# A minibinder against an N-acetylmuramoyl-L-alanine amidase

The target was an N-acetylmuramoyl-L-alanine amidase from a Caloramator species, possibly a single domain of the protein. Its site comprised several β-strands and the neighbouring helices and loops, faced by a strand and two helices of an 88-residue binder. All structures and binding effects described here were predicted by computation, and none was measured.

Target sequence: MDGGAVGKSGTIEKNINLEIAKKLKAYIEEGGDVCIMIREVDEGLYSQLNTLETKKRQDLKKRKDIINEYKADAFVSIHLNSFPQAQYYGAQVFYPKGDKDSELFAKIVQEELIKILNRNNKRIEKGTDDYYIIKNNNIPSILVECGFLSNPEEEKLLNDPNYQNKIAWALYYGIMKYFATYKNDTHQ

Starting binder: MESELINLLFPRRFLRDPEVSKLFLAVLEILLQADGDPEKAAEKLKELRKKSKGSKYKKIFKAIKSIFRRLFSGSPNPKLIEEVIEEL

Here is the predicted structure of the unmutated complex.
């Protein structure tokens, strides 16, 4: 039953996140690179423990273990934002505080989201310690809040497959720009 | 929450050759600047191809067609998209 944030019209965050992630994965693979999605279906990564908090904690640990096991070149987590106040809008990229590679990665992706989505978004990337899944991964790691489900205009856009494709394109272009311009080392 | 999605990225062959990576980025810039006009994008890609070392462009040629098809997949005229792709 835990679908993440729910918009006023009933939009379930996890469904939108999955569609954006699938579109991003398709761009990455058609461009000749490899993308591993830890969750491609609507199911959690659980043990047989029964409490919701225990299941959530164990799911996050399993995701972190997968990240470390694959030794990927970068990590991106896809989210939607929500606030009680409906007026907030705009995609925002988060990175772990003090991680200079992730900060640069986040800055590039944030700038491309602003440009490509073209919503007068004034947000800048933000360093934070609040997201366990991006901390201490030893690779450039970012979390992208793609828009606000609590904002009625953005909720409508987030349900539009063409807008989802624009988000995926912006993420893909930002990833490629980061690696082609700043991480061009052949041993990485 | 089950809503968090995690994408892992393994950039490899294109990003390992800086000249190929920069050429590919130039391709993506052209697609971005075409502002939804696939014929404009195709004309600029043909110009880039003529200016480029053939061996480098050849390595990314298949990827260019696939990305083009995906980026313009929402077009109200999908047959035009395929015709444009065949001319690339």
């Amino acid at each position: 039953m835990d679908g993440g944030a729910v918009g006023k019209s009933g939009t379930i965050e996890k469904n939108i996140n999955l569609e954006i992630a699938k579109k991003l994965k398709a761009y990455i693979e058609e461009g000749g690179d490899v993308c591993i999605m830890i969750r491609e279906v609507d199911e959690g990564l659980y043990s047989q423990l029964n409490t919701l908090e225990t299941k959530k904690r164990q799911d996050l640990k399993k995701r972190k273990d997968i990240i470390n096991e694959y030794k990927a070149d970068a990590f991106v987590s896809i989210h939607l934002n929500s606030f009680p106040q409906a007026q907030y809008y705009g995609a925002q990229v988060f990175y772990p505080k003090g991680d200079k590679d992730s900060e640069l990665f986040a800055k590039i992706v944030q700038e491309e989201l602003i440009k490509i989505l073209n919503r007068n978004n004034k947000r800048i990337e933000k360093g934070t310690d609040d997201y366990y899944i991006i901390k201490n991964n030893n690779i450039p790691s970012i979390l992208v809040e793609c828009g606000f489900l609590s904002n009625p205009e953005e909720e409508k856009l987030l349900n539009d497959p063409n807008y989802q494709n624009k988000i995926a394109w912006a993420l893909y272009y930002g990833i490629m720009k980061y690696f082609a311009t700043y991480k061009n080392d052949t041993h990485q | 929450m089950e809503s968090e999605l995690i994408n892992l990225l393994f950039p490899r062959r294109f990003l390992r050759d800086p000249e190929v990576s920069k050429l590919f980025l130039a391709v993506l810039e052209i697609l971005l600047q075409a502002d939804g006009d696939p014929e404009k994008a195709a004309e600029k890609l043909k110009e880039l191809r003529k200016k480029s070392k053939g061996s480098k462009y050849k390595k990314i040629f298949k990827a260019i067609k696939s990305i083009f098809r995906r980026l313009f997949s929402g077009s109200p005229n999908p047959k035009l998209i395929e015709e444009v792709i065949e001319e690339l």

Mutated positions always belong to the binder, and the residues they touch belong to the target.

1. The first design carried p.Glu2Ile + p.Leu28Ile. Glu2, in the N-terminal loop, had grazed target Asp2, Lys14 and Arg63, while Leu28, in helix 1, had nestled among Trp169, Tyr172, Tyr173 and Met176. The predicted effect was strongly negative. No reliable binding arrangement emerged, so contacts could not explain the loss, although β-branched isoleucine may have fitted the aromatic patch poorly.

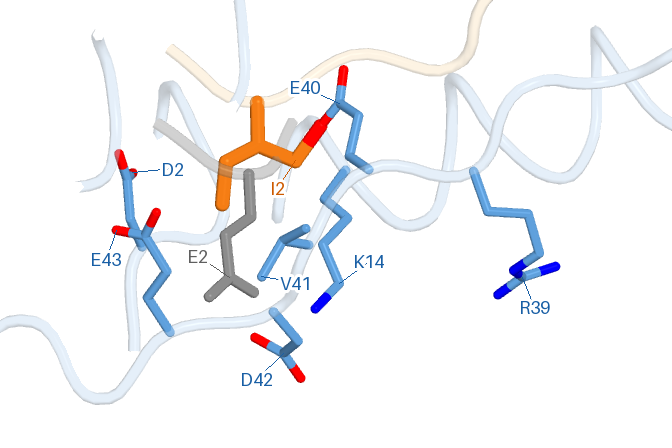
The p.Glu2Ile site, with the old side chain gray, the new one orange and target residues, including Asp2, Lys14 and Arg39, blue. These views use one predicted model apiece and draw its polar contacts as dashes; only those that persist from model to model count as bonds in the text.

2. In p.Leu31Ile + p.Ala63Lys, the original residues had touched target Trp169 from helix 1 and Gly31 from helix 3, respectively. The design ranked far lower than the start and could not be placed with confidence. Lysine may have needed more room than the close approach to Gly31 allowed.

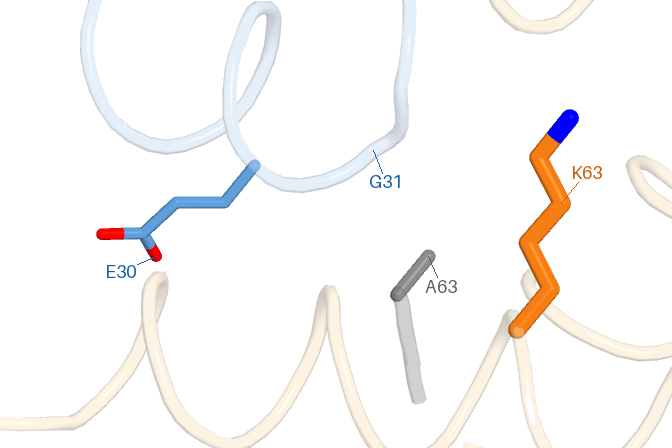
The p.Ala63Lys mutation laid onto the earlier pose, beside target Glu30 and Gly31.

3. Next came p.Leu8Pro + p.Leu31Ala. Strand residue Leu8 had paired with the backbone of target Ile36 and lain against Ile38, Ile67 and Phe75; Leu31 had touched Trp169. The pair was predicted to destabilize the complex severely, leaving no dependable pose. Proline lacks the amide hydrogen used in strand pairing, a plausible cause, though shortening Leu31 may have contributed.

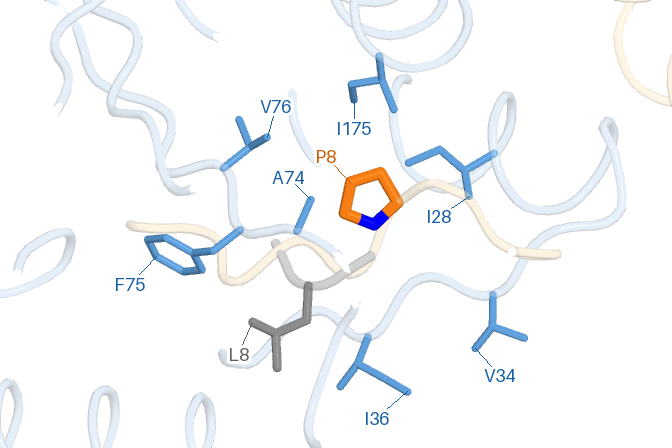
The p.Leu8Pro mutation laid onto the earlier pose, near target Val34, Ile36 and Phe75.

4. Both mutations in p.Ile6Glu + p.Pro11Thr lay in the strand. Ile6 had paired with target Ile38 and contacted Arg63, Ile67, Phe75 and Ile133, while Pro11 had rested on Asp73. This design ranked higher and became the running best. The strand slipped by about one residue: Glu6 now paired with target Ile78, lay against Asn17, Leu18 and Ala21, and formed a salt bridge with Arg39. Thr11 made a backbone hydrogen bond with Val34. The charge pair and the new register probably helped, but neither mutation was tested alone.

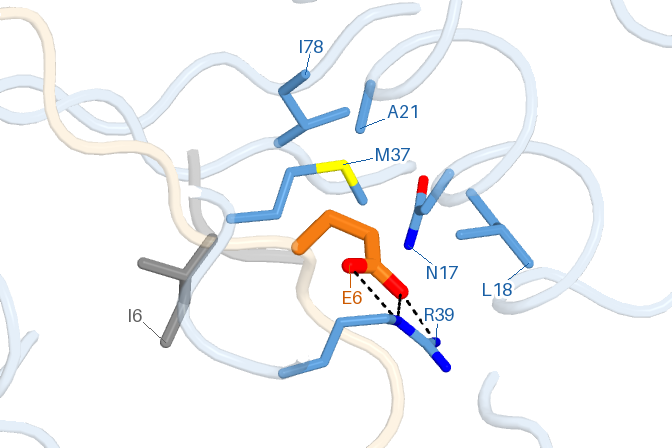
The p.Ile6Glu site near target Asn17, Arg39 and Ile78, with the old binder laid onto the new pose.

5. The running best then received p.Glu6Ile + p.Leu25Tyr + p.Ile67Thr + p.Gly74Ala. Glu6 had engaged target Arg39; Leu25 had touched Tyr173, Lys177 and Ala180; binder Ile67 had met Tyr27, Glu30 and Tyr172; and Gly74 had brushed Asn162. The predicted effect was negative. Tyr25 kept the same partners, but Ile6 lost the salt bridge, Thr67 scarcely reached the target and Ala74 made no lasting contact. The losses at positions 6 and 67 seemed the likeliest causes.

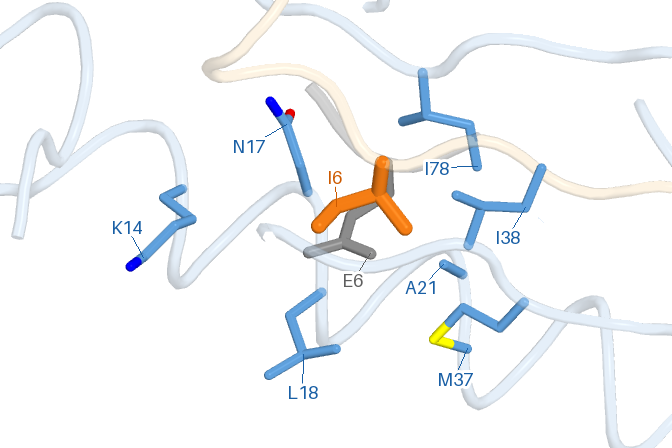
The p.Glu6Ile mutation among target Asn17, Ala21, Met37 and Ile78.

6. Helix 3 was altered by p.Ala63Met + p.Leu71Met, at residues that had contacted target Gly31 and Trp169, respectively. The combination was predicted to be harmful. Both methionines retained those partners, and Met63 added Gly32. Apart from binder Glu4 leaving target Lys14, the contacts offered little explanation.

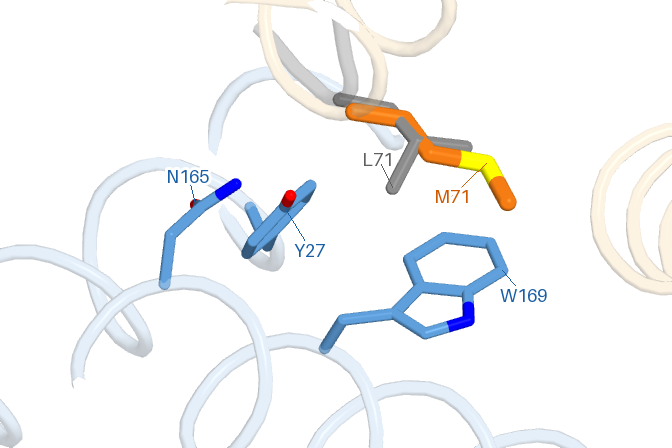
The p.Leu71Met mutation beside target Tyr27, Asn165 and Trp169.

7. Another design combined p.Arg16Leu + p.Leu25Tyr + p.Arg70Tyr + p.Leu71Val. Arg16 had skimmed target Asp73, and Leu25 had touched Tyr173, Lys177 and Ala180. Arg70 had lain along Ala26 and Tyr27, salt-bridged to Glu30, while Leu71 had met Trp169. It ranked far lower. Positions 16, 70 and 71 made no persistent contact, and Tyr25 kept only Ala180. Removing a charge pair and a neighbouring nonpolar contact probably loosened helix 3.

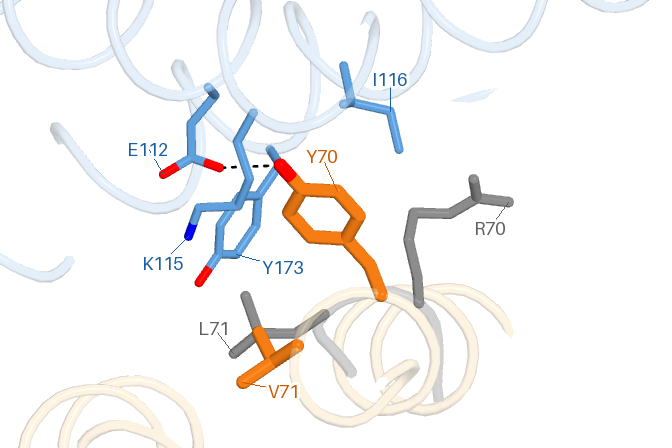
The p.Arg70Tyr + p.Leu71Val sites with target Glu112, Lys115, Ile116 and Tyr173, the old binder laid onto the new pose.

8. The pair p.Leu32Gln + p.Leu71His replaced two leucines that had flanked target Trp169, with Leu32 also touching Ile116 and Tyr173. It was predicted to stabilize the complex and was carried forward. Gln32 stayed against Ile116 and Tyr173 and hydrogen-bonded to Trp169, while His71 remained on that tryptophan. The edge of this aromatic patch apparently suited polar side chains that could still pack.

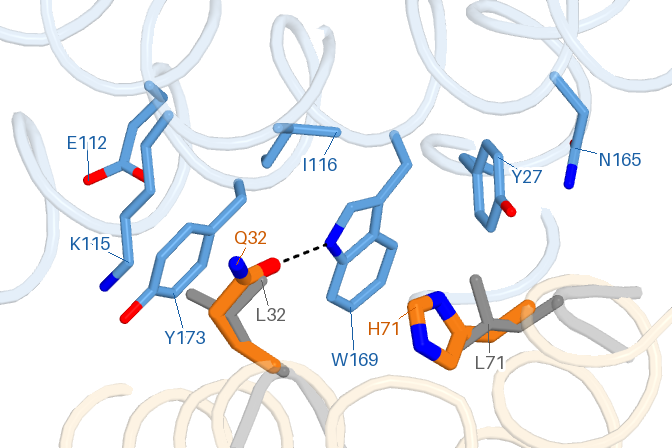
The p.Leu32Gln + p.Leu71His mutations around target Ile116, Trp169 and Tyr173.

9. The next set was p.Arg12Gln + p.Phe14Tyr + p.Pro18Leu + p.Gln32Ile. Loop residue Arg12 had formed a salt bridge with target Asp73 and a hydrogen bond to the Lys183 backbone. Phe14 had bonded through its backbone to Gly32 and Asp33, Pro18 had touched Asn184, and Gln32 had bonded to Trp169. A large negative effect was predicted. Those polar links all disappeared, and Leu18 moved to Lys183. The remaining packing presumably could not compensate.

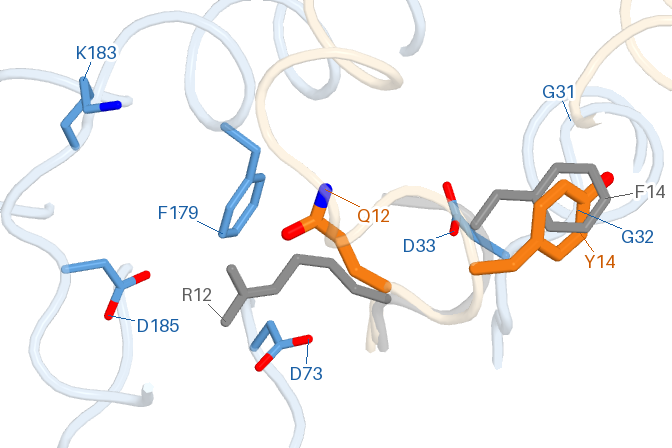
The p.Arg12Gln + p.Phe14Tyr mutations near target Gly32, Asp33, Asp73 and Phe179.

10. The mutations p.Leu8Ile + p.Leu15Thr + p.Phe24Leu + p.Leu25Phe spanned strand, loop and helix 1. Leu8 had contacted target Ala21, Leu24, Cys35, Met37 and Ile78. Leu15 and Phe24 had shared Met176, and Leu25 had touched Lys177 and Ala180. The set was predicted to be helpful and gave the new running best. Ile8, a good strand former, added packing against Val76, and Thr15 gained a side-chain hydrogen bond to Asp33. Phe25 extended to Tyr173 and Met176, perhaps making up for the withdrawal of positions 15 and 24 from that methionine. Individual contributions remained unresolved.

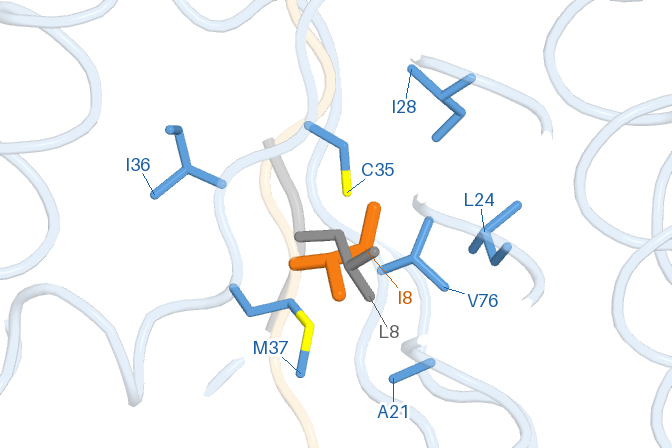
The p.Leu8Ile mutation among target Leu24, Cys35, Met37 and Val76.

11. In p.Glu2Tyr + p.Leu31Thr, Glu2 had sat near the like-charged target Asp59, and Leu31 against Trp169. The design ranked lower. Tyr2 found no stable partner, Thr31 still touched Trp169, and binder Leu24 and Ala63 left Gly31. Any relief of repulsion may have been outweighed by placing a smaller, β-branched residue in the helix.

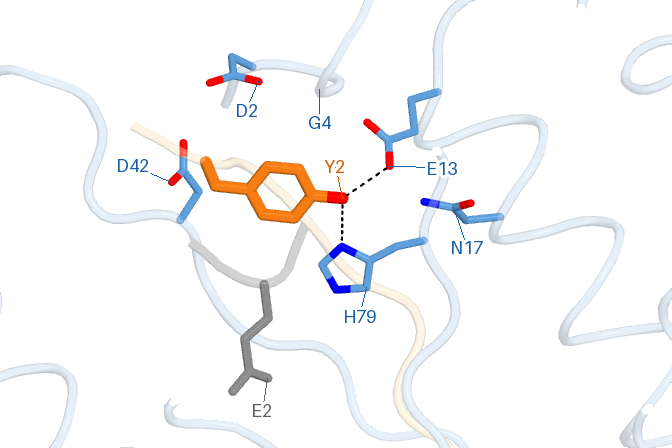
The p.Glu2Tyr site near target Asp2, Gly4 and Glu13, with the old binder laid onto the new pose.

12. The design p.Leu9Phe + p.Phe14Tyr changed a strand leucine lying on target Ile38, Ile66, Ile67, Ala72 and Phe75, and a loop phenylalanine resting on Gly32. It was predicted to be harmless but brought no clear gain, so the running best stood. Phe9 kept its partners and added Arg63, while Tyr14 preserved the loop's backbone bonds. Both sites apparently had room to spare.

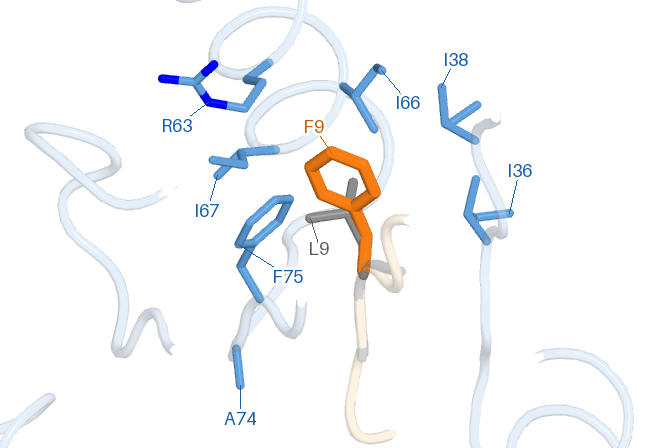
The p.Leu9Phe mutation against target Ile38, Arg63, Ile66, Ile67 and Phe75.

13. Then came p.Glu6Gly + p.Phe10Tyr + p.Phe14Pro + p.Ile67Ala. Glu6 had engaged target Arg39, and Phe10 had sat among Ile28, Ile175, Met176 and Phe179. The Phe14 backbone had bonded to Gly32 and Asp33, and binder Ile67 had touched Tyr27, Glu30 and Tyr172. The predicted effect was strongly negative. Tyr10 gained a hydrogen bond to Asp33 but lost Met176, Gly6 kept only its backbone pairing, and Pro14 and Ala67 hardly reached the target. The losses probably accumulated.

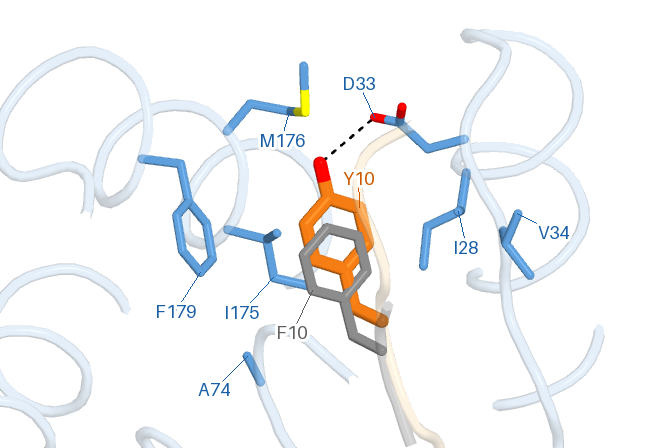
The p.Phe10Tyr mutation among target Ile28, Asp33, Ile175 and Phe179.

14. The pair p.Leu28Val + p.Ile67Lys involved both contacting helices. Leu28 had occupied the aromatic patch beside target Met176, and binder Ile67 had spanned Tyr27, Glu30 and Tyr172. It was predicted to destabilize the complex. Lys67 formed a salt bridge with Glu30 and hydrogen bonds to Tyr172 and the Tyr27 backbone, while Val28 lost Met176. The new bonds may not have repaid the reduced packing and the cost of desolvating lysine.

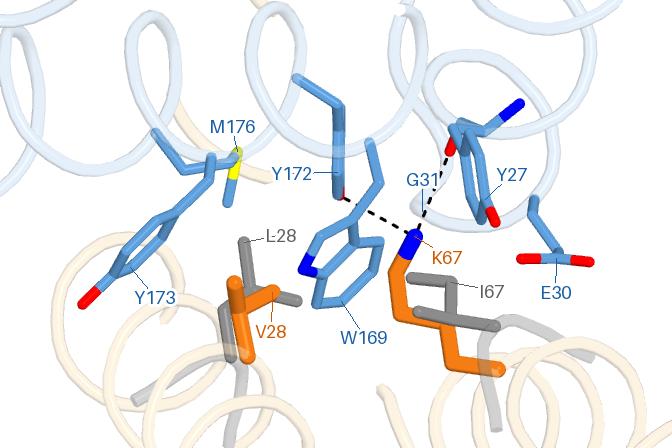
The p.Leu28Val + p.Ile67Lys mutations near target Tyr27, Glu30, Tyr172 and Met176.

15. With p.Glu6Ile + p.Thr11Pro, two strand positions returned to their starting residues. Glu6 had held target Arg39, and Thr11 had bonded to the backbones of Val34 and Tyr70. The result ranked lower. The shifted register persisted and Pro11 packed against Val34, Ile36, Tyr70 and Ala72, but the salt bridge and threonine's bond to Tyr70 vanished. This suggested that one or both polar side chains mattered beyond any effect on register.

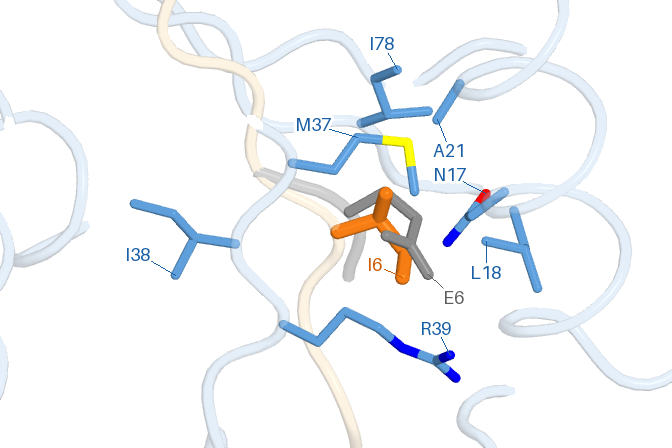
The p.Glu6Ile mutation beside target Asn17, Leu18, Arg39 and Ile78.

16. In p.Leu28Arg + p.Arg70Lys, Leu28 had contacted target Trp169, Tyr172, Tyr173 and Met176, while Arg70 had engaged Ala26, Tyr27, Glu30 and Asn165. The combination was predicted to be very harmful. Arg28 reached Glu30 at the expense of Tyr173 and Met176, and Lys70 retained only Glu30. Both formed salt bridges, which seemed a poor exchange for the broader packing.

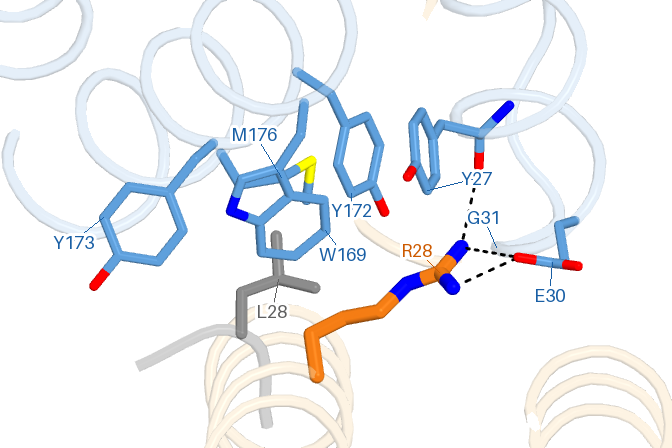
The p.Leu28Arg mutation among target Glu30, Trp169, Tyr172 and Tyr173.

17. The pair p.Asn7Gly + p.His71Phe altered the strand and helix 3. Asn7 had touched target Ile38 and Phe75 and hydrogen-bonded to Ser77; His71 had rested on Trp169. The predicted effect was about neutral, and the running best was retained. Gly7 kept its backbone pairing with Ile38 and Phe71 stayed on Trp169, which may have been all these positions required.

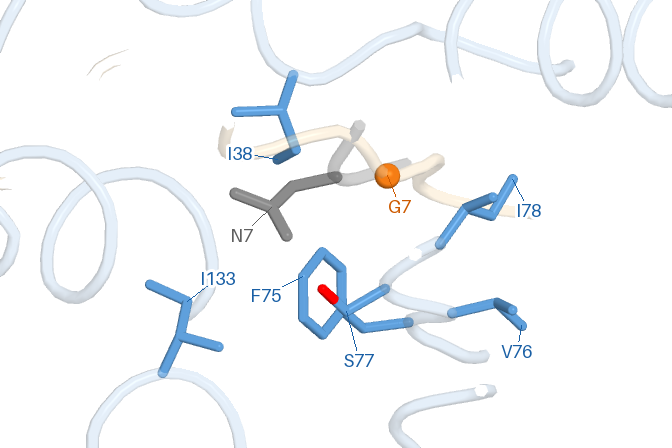
The p.Asn7Gly mutation near target Ile38, Phe75 and Ser77.

Design 10 was the best overall, ranking far higher than the start, with a confidently predicted interface. It carried p.Ile6Glu + p.Leu8Ile + p.Pro11Thr + p.Leu15Thr + p.Phe24Leu + p.Leu25Phe + p.Leu32Gln + p.Leu71His.

Final binder: MESELENILFTRRFTRDPEVSKLLFAVLEILQQADGDPEKAAEKLKELRKKSKGSKYKKIFKAIKSIFRRHFSGSPNPKLIEEVIEEL

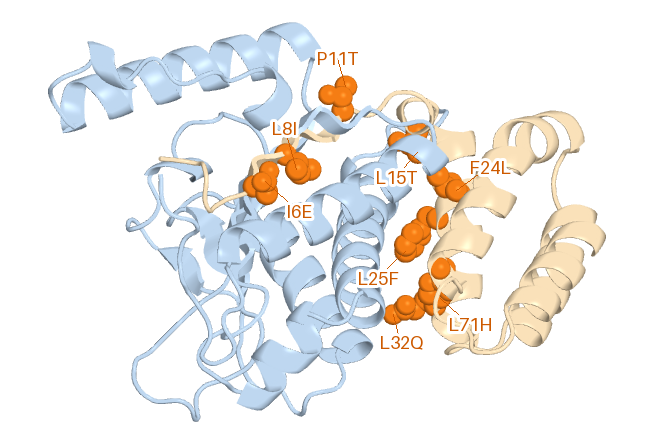
The final complex, with the target pale blue, the binder pale orange and side chains that differ from the start as orange spheres.

The predictions favored a binder strand at positions 6 to 11 that paired with target backbone along both edges. Its preferred side chains were glutamate at 6 facing target Arg39, nonpolar residues at 8 to 10, and threonine at 11, followed by hydrogen-bonding Arg12 and Thr15 in the loop. On the helices, they favored Phe25, Leu28 and Leu31 over the target's aromatic patch, Gln32 and a ring at 71 beside target Trp169, a small residue at 63, and Ile67 and Arg70 against target Tyr27 and Glu30. Binder positions 7 and 9 tolerated the changes tried. Because mutations came in groups, the features to avoid remained inferences: proline at 8 or 14, loss of the acid at 6, shorter or charged residues at 28 and 67, and replacement of Leu31 or Arg70.